# A small binder at the edge of a catalytic domain's sheet

How does a small protein grip a surface that is oily and charged at once? This site offers a strand whose backbone can take a partner, a cluster of hydrophobic side chains, and a rim rich in arginine. A binder has to cover the nonpolar parts while making up for the water it displaces from the polar ones.

Our target is a BPL/LPL catalytic domain-containing protein from Actinomycetes: MELYREALGVGADQAFEVALAHAFVRRAGDGAGGSVLRVYRPTAPTVAFGRRDTSRPGFREAVGLVREAGFTPVVRAPGGRAVAYTEDSLVVDHIAAEEDSLAGMDARFTGYAEMWAGLLAEYGVDARVGAVPGEYCPGAHSVNARGRVKLVGTAQRILRRAWLFSAVAVFDGAEVLRPLLAEVYRALGLDFDGDSVGSIRAEAPALDLDAFESGLIGRYERRFGLAPANLDESVLTVARDLVDDHRL

We start from this 64-residue minibinder: MSRWVLLMDFMEEFNAELLVSDDGVEGLFTIIPVSVDSDEILAQYPNLRFRKDPETGRWQVRVR

The two are predicted to dock like this:
């Protein structure tokens, strides 16, 4: 599995970051390229709206609130609802080509949620798999602490012969995200409780993001084997063609 | 032929992509792209539960 750790750098278009995940799964679906893991920290604060959010009457108001908060609004690569993330978050995109791309959908949600919970438990977090009442981007396989706060959310994009399994982990900065998500979800007319927003740092105060990121990559390394890779034109060209689907 | 195999055949014919959320509501997928002539082709897949989102014009499929 190829490991990509490079973010696009400071001042990069956050819609292009999201388009890269989409580009990898399109490339895999076309039979060009193998399994990919991309692990990066966002270089700017972002709200990634679900495609289903863009059809809601309050969507334009929500986009305005995101911009006023100094966050970049984009349309996310996988399914789900609006998520917010920052430089203190970890984005993990897993892409694979697969002839029967739908068969493993439920197993991916269960199995990777258990992997995240197991990793967090190694650091002393009371990590559980399950929805948190009032959470942003609700999911039956959200990873939470104590059944009370969301730490990791997941979603998929599935093509005929490939899939994307995307995870966002909030390592720190939950206090910045809560008021913004409350305004965004109010504007969208969706249920939300700011008390559902957690961070990994709050549950494991001694852990730093470098150690957490290394622990996550270690879980993938043991299961799949990883070979470092760099972004090149084989995926960047595809992302340029896709970026307008994700730009707001 | 299973409903999942039929959905995969549909995805190939339309070059469709499914946006999958894990919310507690039934597994609702957004089909991308949407075709105006899809009603004739959707009749070939009677075991799939399609609906058209009236706000976006995009087809959605329920698998659960």
């Amino acid at each position: 599995m190829e490991l990509y750790r490079e973010a696009l750098g400071v001042g990069a278009d956050q819609a292009f970051e999201v388009a890269l995940a989409h580009a990898f799964v399109r490339r895999a679906g076309d039979g060009a390229g193998g399994s990919v893991l991309r692990v990066y920290r966002p270089t700017a604060p972002t709200v990634a709206f679900g495609r289903r959010d863009t059809s809601r009457p309050g969507f334009r108001e929500a986009v305005g609130l995101v911009r006023e908060a100094g966050f970049t609004p984009v349309v996310r690569a996988p399914g789900g609802r609006a998520v917010a993330y920052t430089e203190d978050s970890l984005v993990v995109d897993h892409i694979a080509a697969e002839e029967d791309s739908l068969a493993g959908m439920d197993a991916r949600f269960t199995g990777y949620a258990e992997m995240w919970a197991g990793l967090l438990a190694e650091y002393g977090v009371d990590a559980r798999v399950g929805a948190v009442p009032g959470e942003y981007c609700p999911g039956a396989h959200s990873v939470n602490a104590r059944g009370r706060v969301k730490l990791v959310g997941t979603a998929q994009r599935i093509l005929r012969r490939a899939w994307l399994f995307s995870a966002v982990a909030v390592f720190d900065g939950a206090e910045v995200l809560r008021p913004l998500l409350a305004e965004v979800y109010r504007a969208l007319g969706l249920d939300f409780d700011g008390d559902s927003v957690g961070s990994i740092r709050a549950e494991a105060p001694a852990l730093d993001l470098d150690a957490f990121e290394s622990g996550l990559i270690g879980r993938y390394e043991r299961r799949f084997g990883l070979a470092p890779a760099n972004l090149d034109e084989s995926v960047l060209t595809v992302a340029r063609d896709l970026v307008d689907d994700h730009r707001l | 032929m299973s409903r999942w195999v039929l959905l995969m055949d549909f995805m190939e014919e339309f070059n469709a992509e499914l946006l999958v959320s894990d919310d507690g509501v039934e597994g609702l997928f957004t089909i991308i792209p949407v075709s105006v002539d899809s009603d004739e082709i959707l009749a070939q897949y009677p075991n799939l539960r399609f609906r058209k989102d009236p706000e976006t014009g995009r087809w959605q499929v329920r698998v659960r």

Every structure and outcome I describe is a computational prediction, and none comes from an assay.

The binder's first strand pairs with the target's Q156 and I158. Its first helix rests on the target's L102 and R160, and the loop after the strand reaches the target's G139, A140 and H141. We compare each mutant with the working design, the best one so far.

## The first strand and its loop

Take L18Q with D22E. My guess, from the computation, is that they weaken binding greatly. The binder's L18 touches the target's I158 and pairs with its backbone, while D22 hydrogen bonds to the target's A140 and H141. Glutamine is more polar than leucine, and glutamate is longer than aspartate. The mutant has no reliable docked structure, and we cannot say which substitution is responsible.

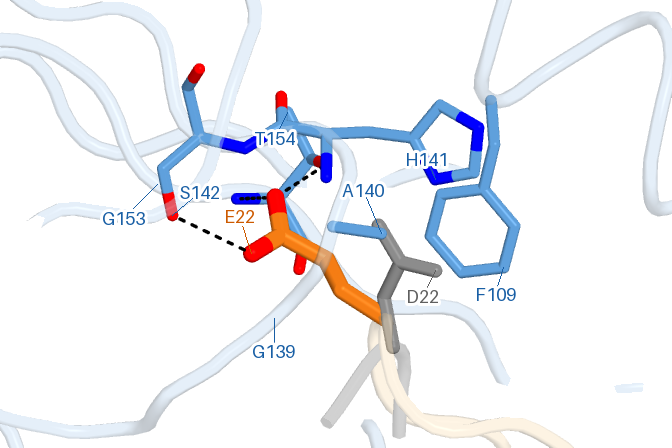
D22E near the target's F109, A140 and H141, with the old side chain gray, the new one orange and target residues blue. Dashes in these pictures mark polar contacts in a single prediction; a bond that most other predictions lack is treated as absent in the text.

Consider L19K with D22S. Predicted affinity is sharply lowered relative to the working design. The binder's L19 lies against the target's R51 and R157, where lysine could be repelled, and serine lacks the charge and reach of D22. Either might matter, but again the model finds no convincing placement.

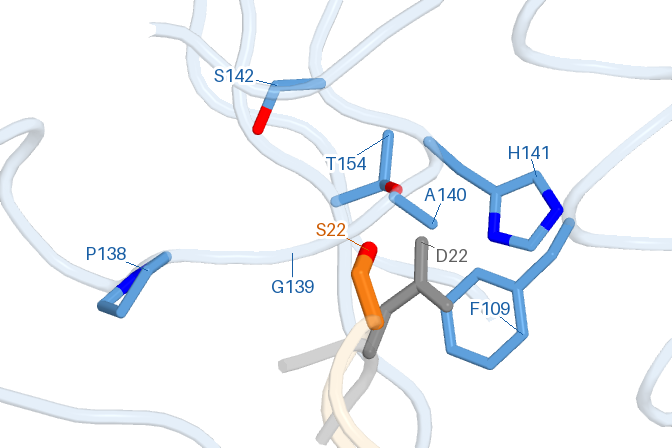
D22S near the target's F109, G139, A140 and H141.

## The helix and the periphery

With L7K, modelled binding deteriorates severely. The binder's L7 sits in the helix against the target's L102, and the lysine mutant cannot be docked with confidence. I infer that this small hydrophobic contact tolerates a charge poorly.

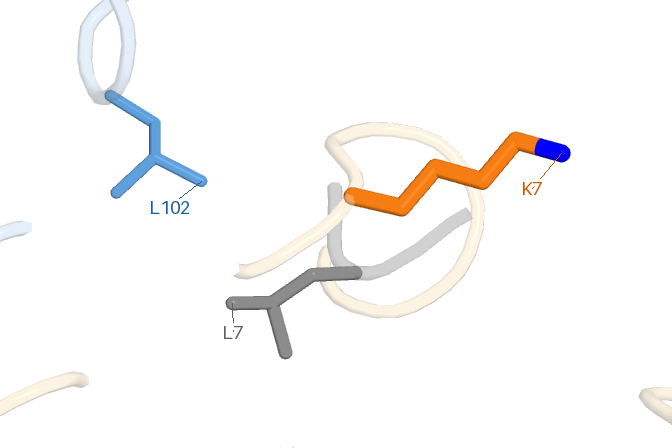
L7K beside the target's L102.

Under E55Q, the predicted interaction is essentially unaffected. Neither side chain makes a lasting contact from this binder loop, which may be why removing the charge matters so little.

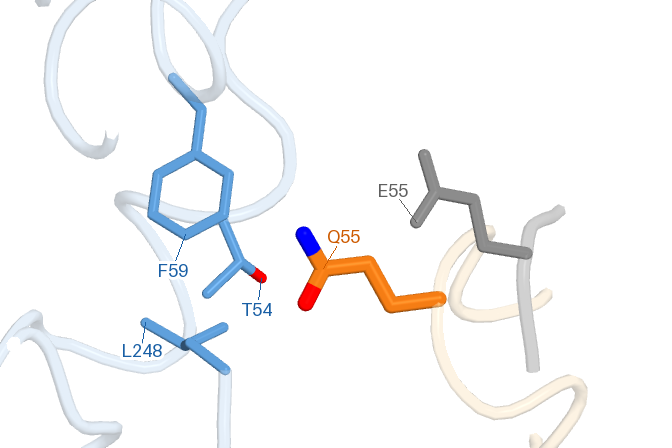
E55Q with the target's T54, F59 and L248, the old binder superimposed on the new pose.

I expect M11H to weaken binding. The binder's M11 nestles among the target's L102, I158, L159 and R160, whereas histidine only grazes that region. The binder's E12 also loses its salt bridge to the target's R160. A flexible, nonpolar chain probably fits here better than a polar ring. We still have the starting design.

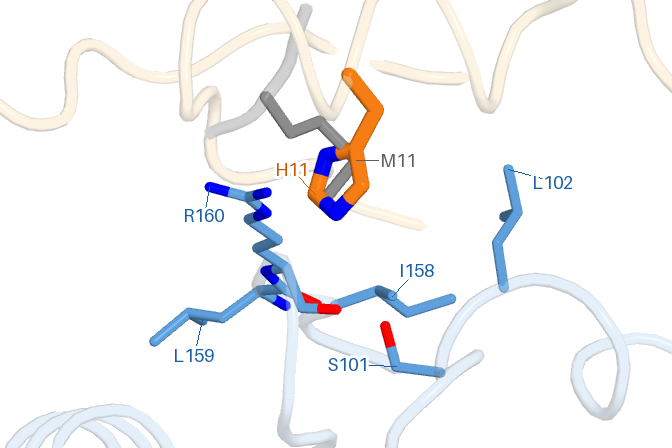
M11H among the target's L102, I158, L159 and R160.

Now consider M8Q, which raises predicted affinity. The binder's M8 leans on the target's D100, L102 and R160. Glutamine, similar in length, instead hydrogen bonds to the backbone of L102 and R160, and the binder's R58 gains a salt bridge to the target's D100. Exposed backbone seems to make this a good place for an amide. This mutant becomes the working design.

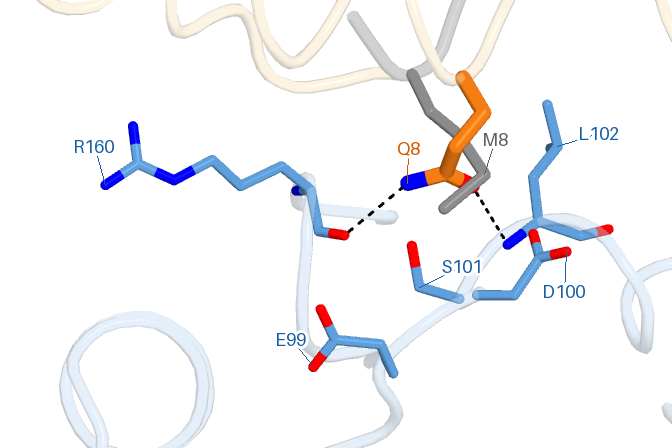
M8Q near the target's D100, L102 and R160.

## Along the strand and around its flanks

With E17N, computed binding falls below that of the working design. The binder's E17 forms salt bridges with the target's R26 and R157 and a hydrogen bond with its H22. Shorter, neutral asparagine hydrogen bonds to R157 and touches L159, but gives up those three links. That plausibly costs something in this setting.

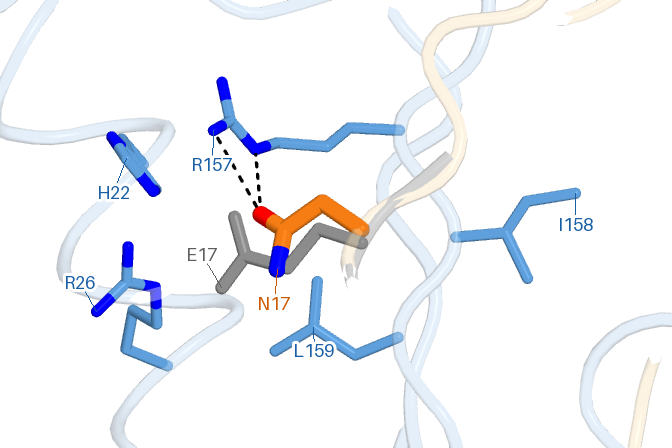
E17N near the target's H22, R26, R157 and L159.

In the W4V mutant, the modelled interaction suffers. The binder's W4 touches the target's M105 in the starting design, but has no persistent contact in the working design, and neither does valine. The contacts don't explain this result.

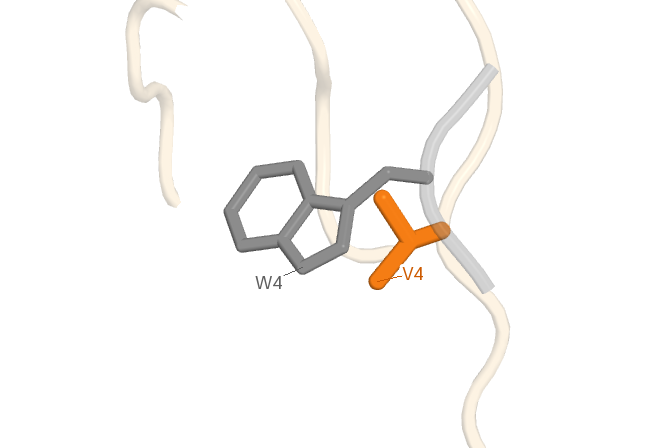
W4V, with no target residue close enough to be drawn.

My prediction for D22L is weaker binding. Leucine still touches the target's F109 and H141 and keeps the main-chain bond to its A140. What disappears is aspartate's further hydrogen bonding, to the backbone of A140 and H141 and to the histidine itself. New contacts arise elsewhere, but this loop appears to prefer a hydrogen bond acceptor.

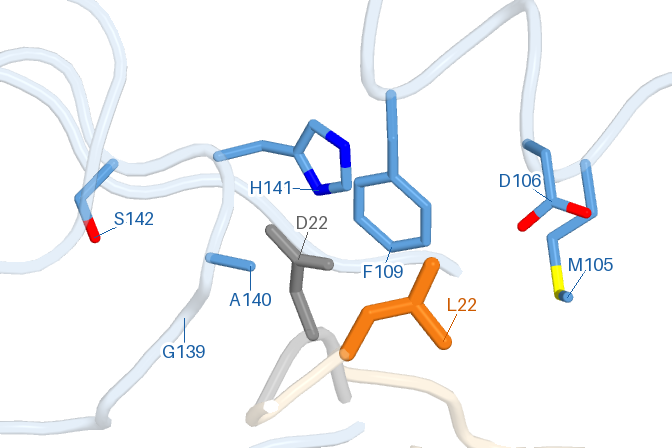
D22L near the target's F109, A140 and H141.

Consider W4V together with Q44R. Predicted affinity is lowered. Neither binder position holds the target steadily, before or after, though the binder's Q8 loses its bond to the target's R160 backbone, and its R58 loses the target's D100. W4V alone also sets us back, so we learn little about Q44R.

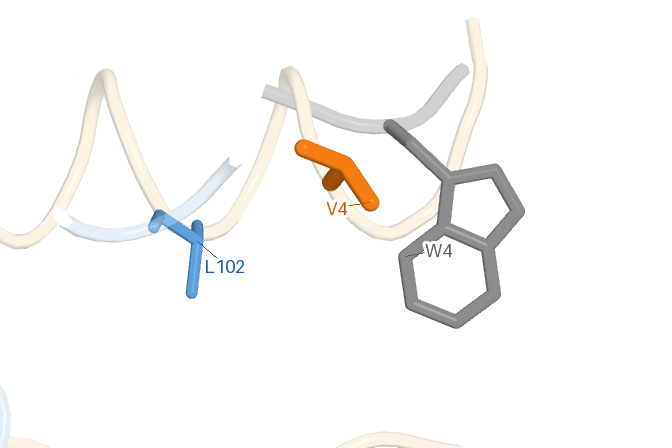
W4V with the target's L102, the old binder superimposed on the new pose.

With W4V and E17N combined, modelled binding deteriorates. The binder's N17 again lacks the salt bridges, and V4 finds no stable partner. The same Q8 and R58 contacts vanish, as does the bond from the binder's S21 to the target's R52. This agrees with each substitution on its own.

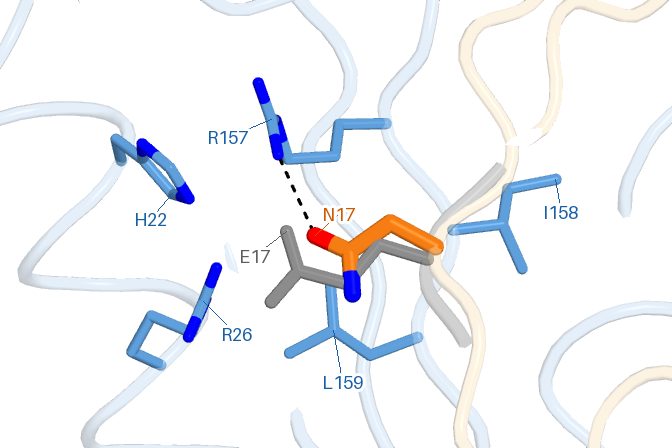
E17N near the target's H22, R26, R157 and L159.

In the E17Y mutant, the predicted interaction suffers badly. Tyrosine lies against the target's R157 and L159 with none of glutamate's salt bridges or hydrogen bonding. Since asparagine also drops the charge and costs less, I suspect the ring's bulk adds to the penalty.

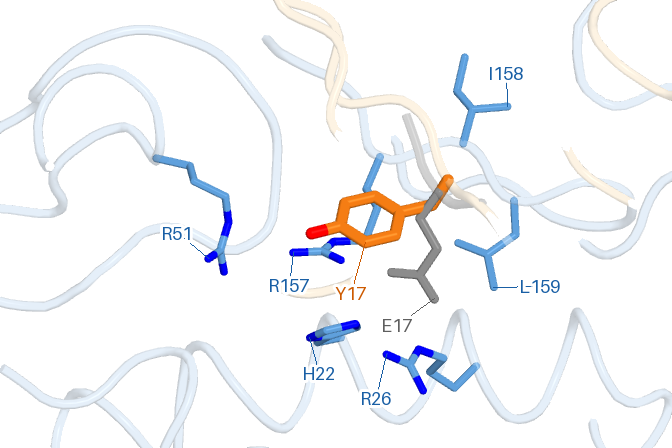
E17Y near the target's H22, R26, R157 and L159.

I expect V20F to weaken binding greatly. The binder's V20 fits among the target's M105, F109, Q156 and I158. Phenylalanine keeps the backbone bond to Q156 but packs against only M105 and F109. Nearby, the binder's D22 loses a hydrogen bond to the target's A140 and approaches its like-charged D106. The ring is probably too large and displaces the loop.

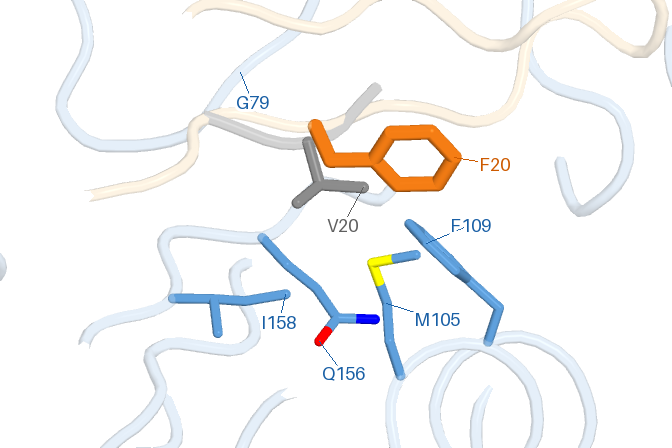
V20F among the target's M105, F109, Q156 and I158.

## Both strands and the turn between them

Consider G27E with I32E. Predicted affinity is neither appreciably raised nor lowered. The binder's E27 keeps glycine's backbone bond to the target's R52 and adds salt bridges to R52 and R81. Its E32 trades packing on the target's R51 for salt bridges to R51 and R157. Perhaps the cost of shedding water cancels the attraction. We keep neither substitution.

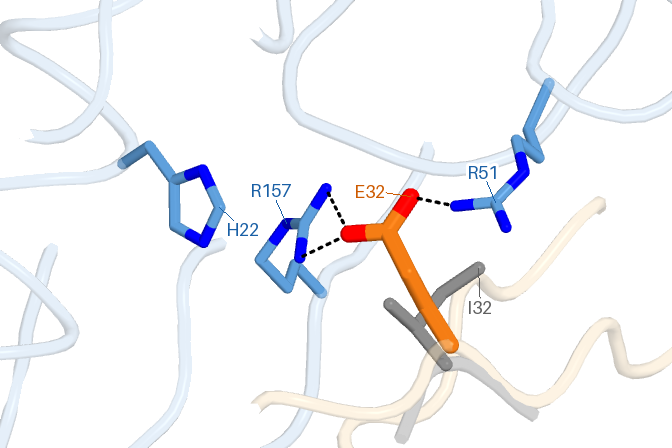
I32E near the target's H22, R51 and R157.

With L18F and S21A, computed binding holds about steady. Like leucine, the binder's F18 touches the target's L102 and pairs with its I158 backbone. Alanine gives up serine's hydrogen bond to the target's R52 and just brushes G79, G80 and F109. Gains and losses elsewhere may balance, and the working design stays.

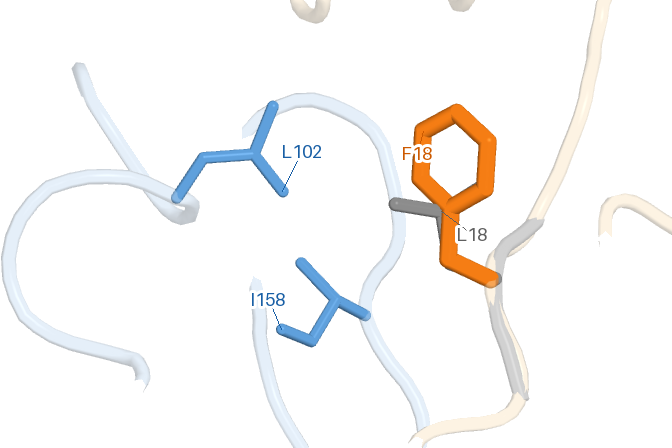
L18F beside the target's L102 and I158.

When E17N is paired with F29Y, the predicted interaction benefits greatly. The binder's N17 now touches only the target's L159. But where F29 meets just the target's M105, tyrosine also covers D106 and F109 and hydrogen bonds to D106. The binder's T30 and I32 settle against the target's R52.

Because E17N alone is a setback on this same design, the comparison points to tyrosine, whose ring and hydroxyl suit a hydrophobic patch bordered by an acid. F29Y is not tried alone, so we cannot tell whether N17 helps it or hinders it. Both substitutions enter the working design.

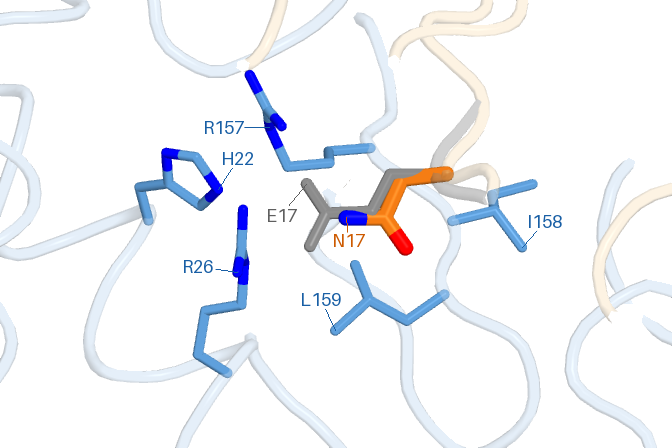
E17N near the target's H22, R26, R157 and L159.

My guess from the model is that L18V leaves binding about unchanged. Valine keeps leucine's backbone bond to the target's I158 and adds some packing there. Together with the phenylalanine mutant, this suggests that the binder's position 18 accepts nonpolar side chains of different sizes. We retain leucine.

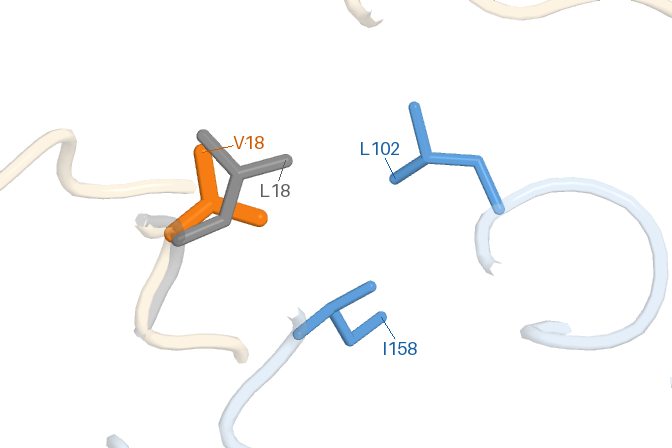
L18V beside the target's L102 and I158.

## What this surface asks for

The best design overall carries M8Q, E17N and F29Y: MSRWVLLQDFMEEFNANLLVSDDGVEGLYTIIPVSVDSDEILAQYPNLRFRKDPETGRWQVRVR

Its interface is modelled with confidence, and it is predicted to bind far better than the start. In this structure, the binder's Q8 bonds to the backbone of the target's E99, so its exact partner varies between models.

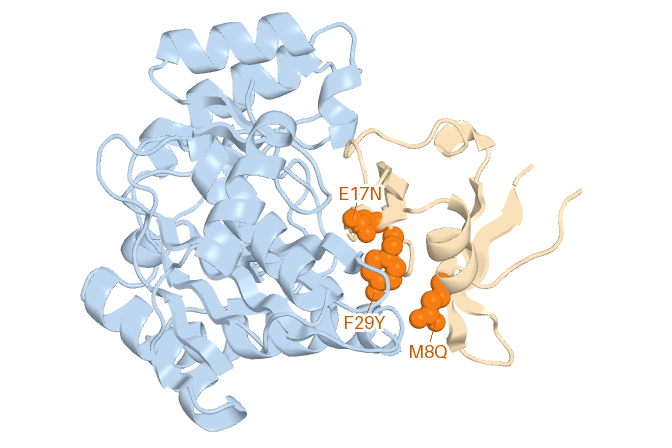
The whole final complex, with the target pale blue, the binder pale orange and side chains that differ from the start as orange spheres.

The predictions favor a binder strand that pairs with the target's I158 and Q156 through positions 18 and 20, with a nonpolar side chain at 18 and a compact one at 20. They favor aspartate at binder position 22, against the target's A140 and H141, and tyrosine at 29, spanning the target's M105, D106 and F109. In the binder's helix, they prefer leucine at 7 and methionine at 11, with glutamine at 8 to meet the target's backbone.

They disfavor lysine at binder position 7, histidine at 11, a large ring at 17 or 20, and leucine at 22. Replacing the binder's W4 with valine also costs, for unclear reasons. At 17, glutamate is preferred in the single substitutions, although the best design has asparagine alongside Y29. Extra salt bridges to the arginine rim bring no net predicted gain in the one mutant that adds acids there. What the predictions favor most is a snug nonpolar fit, with hydrogen bonding groups placed at its edges.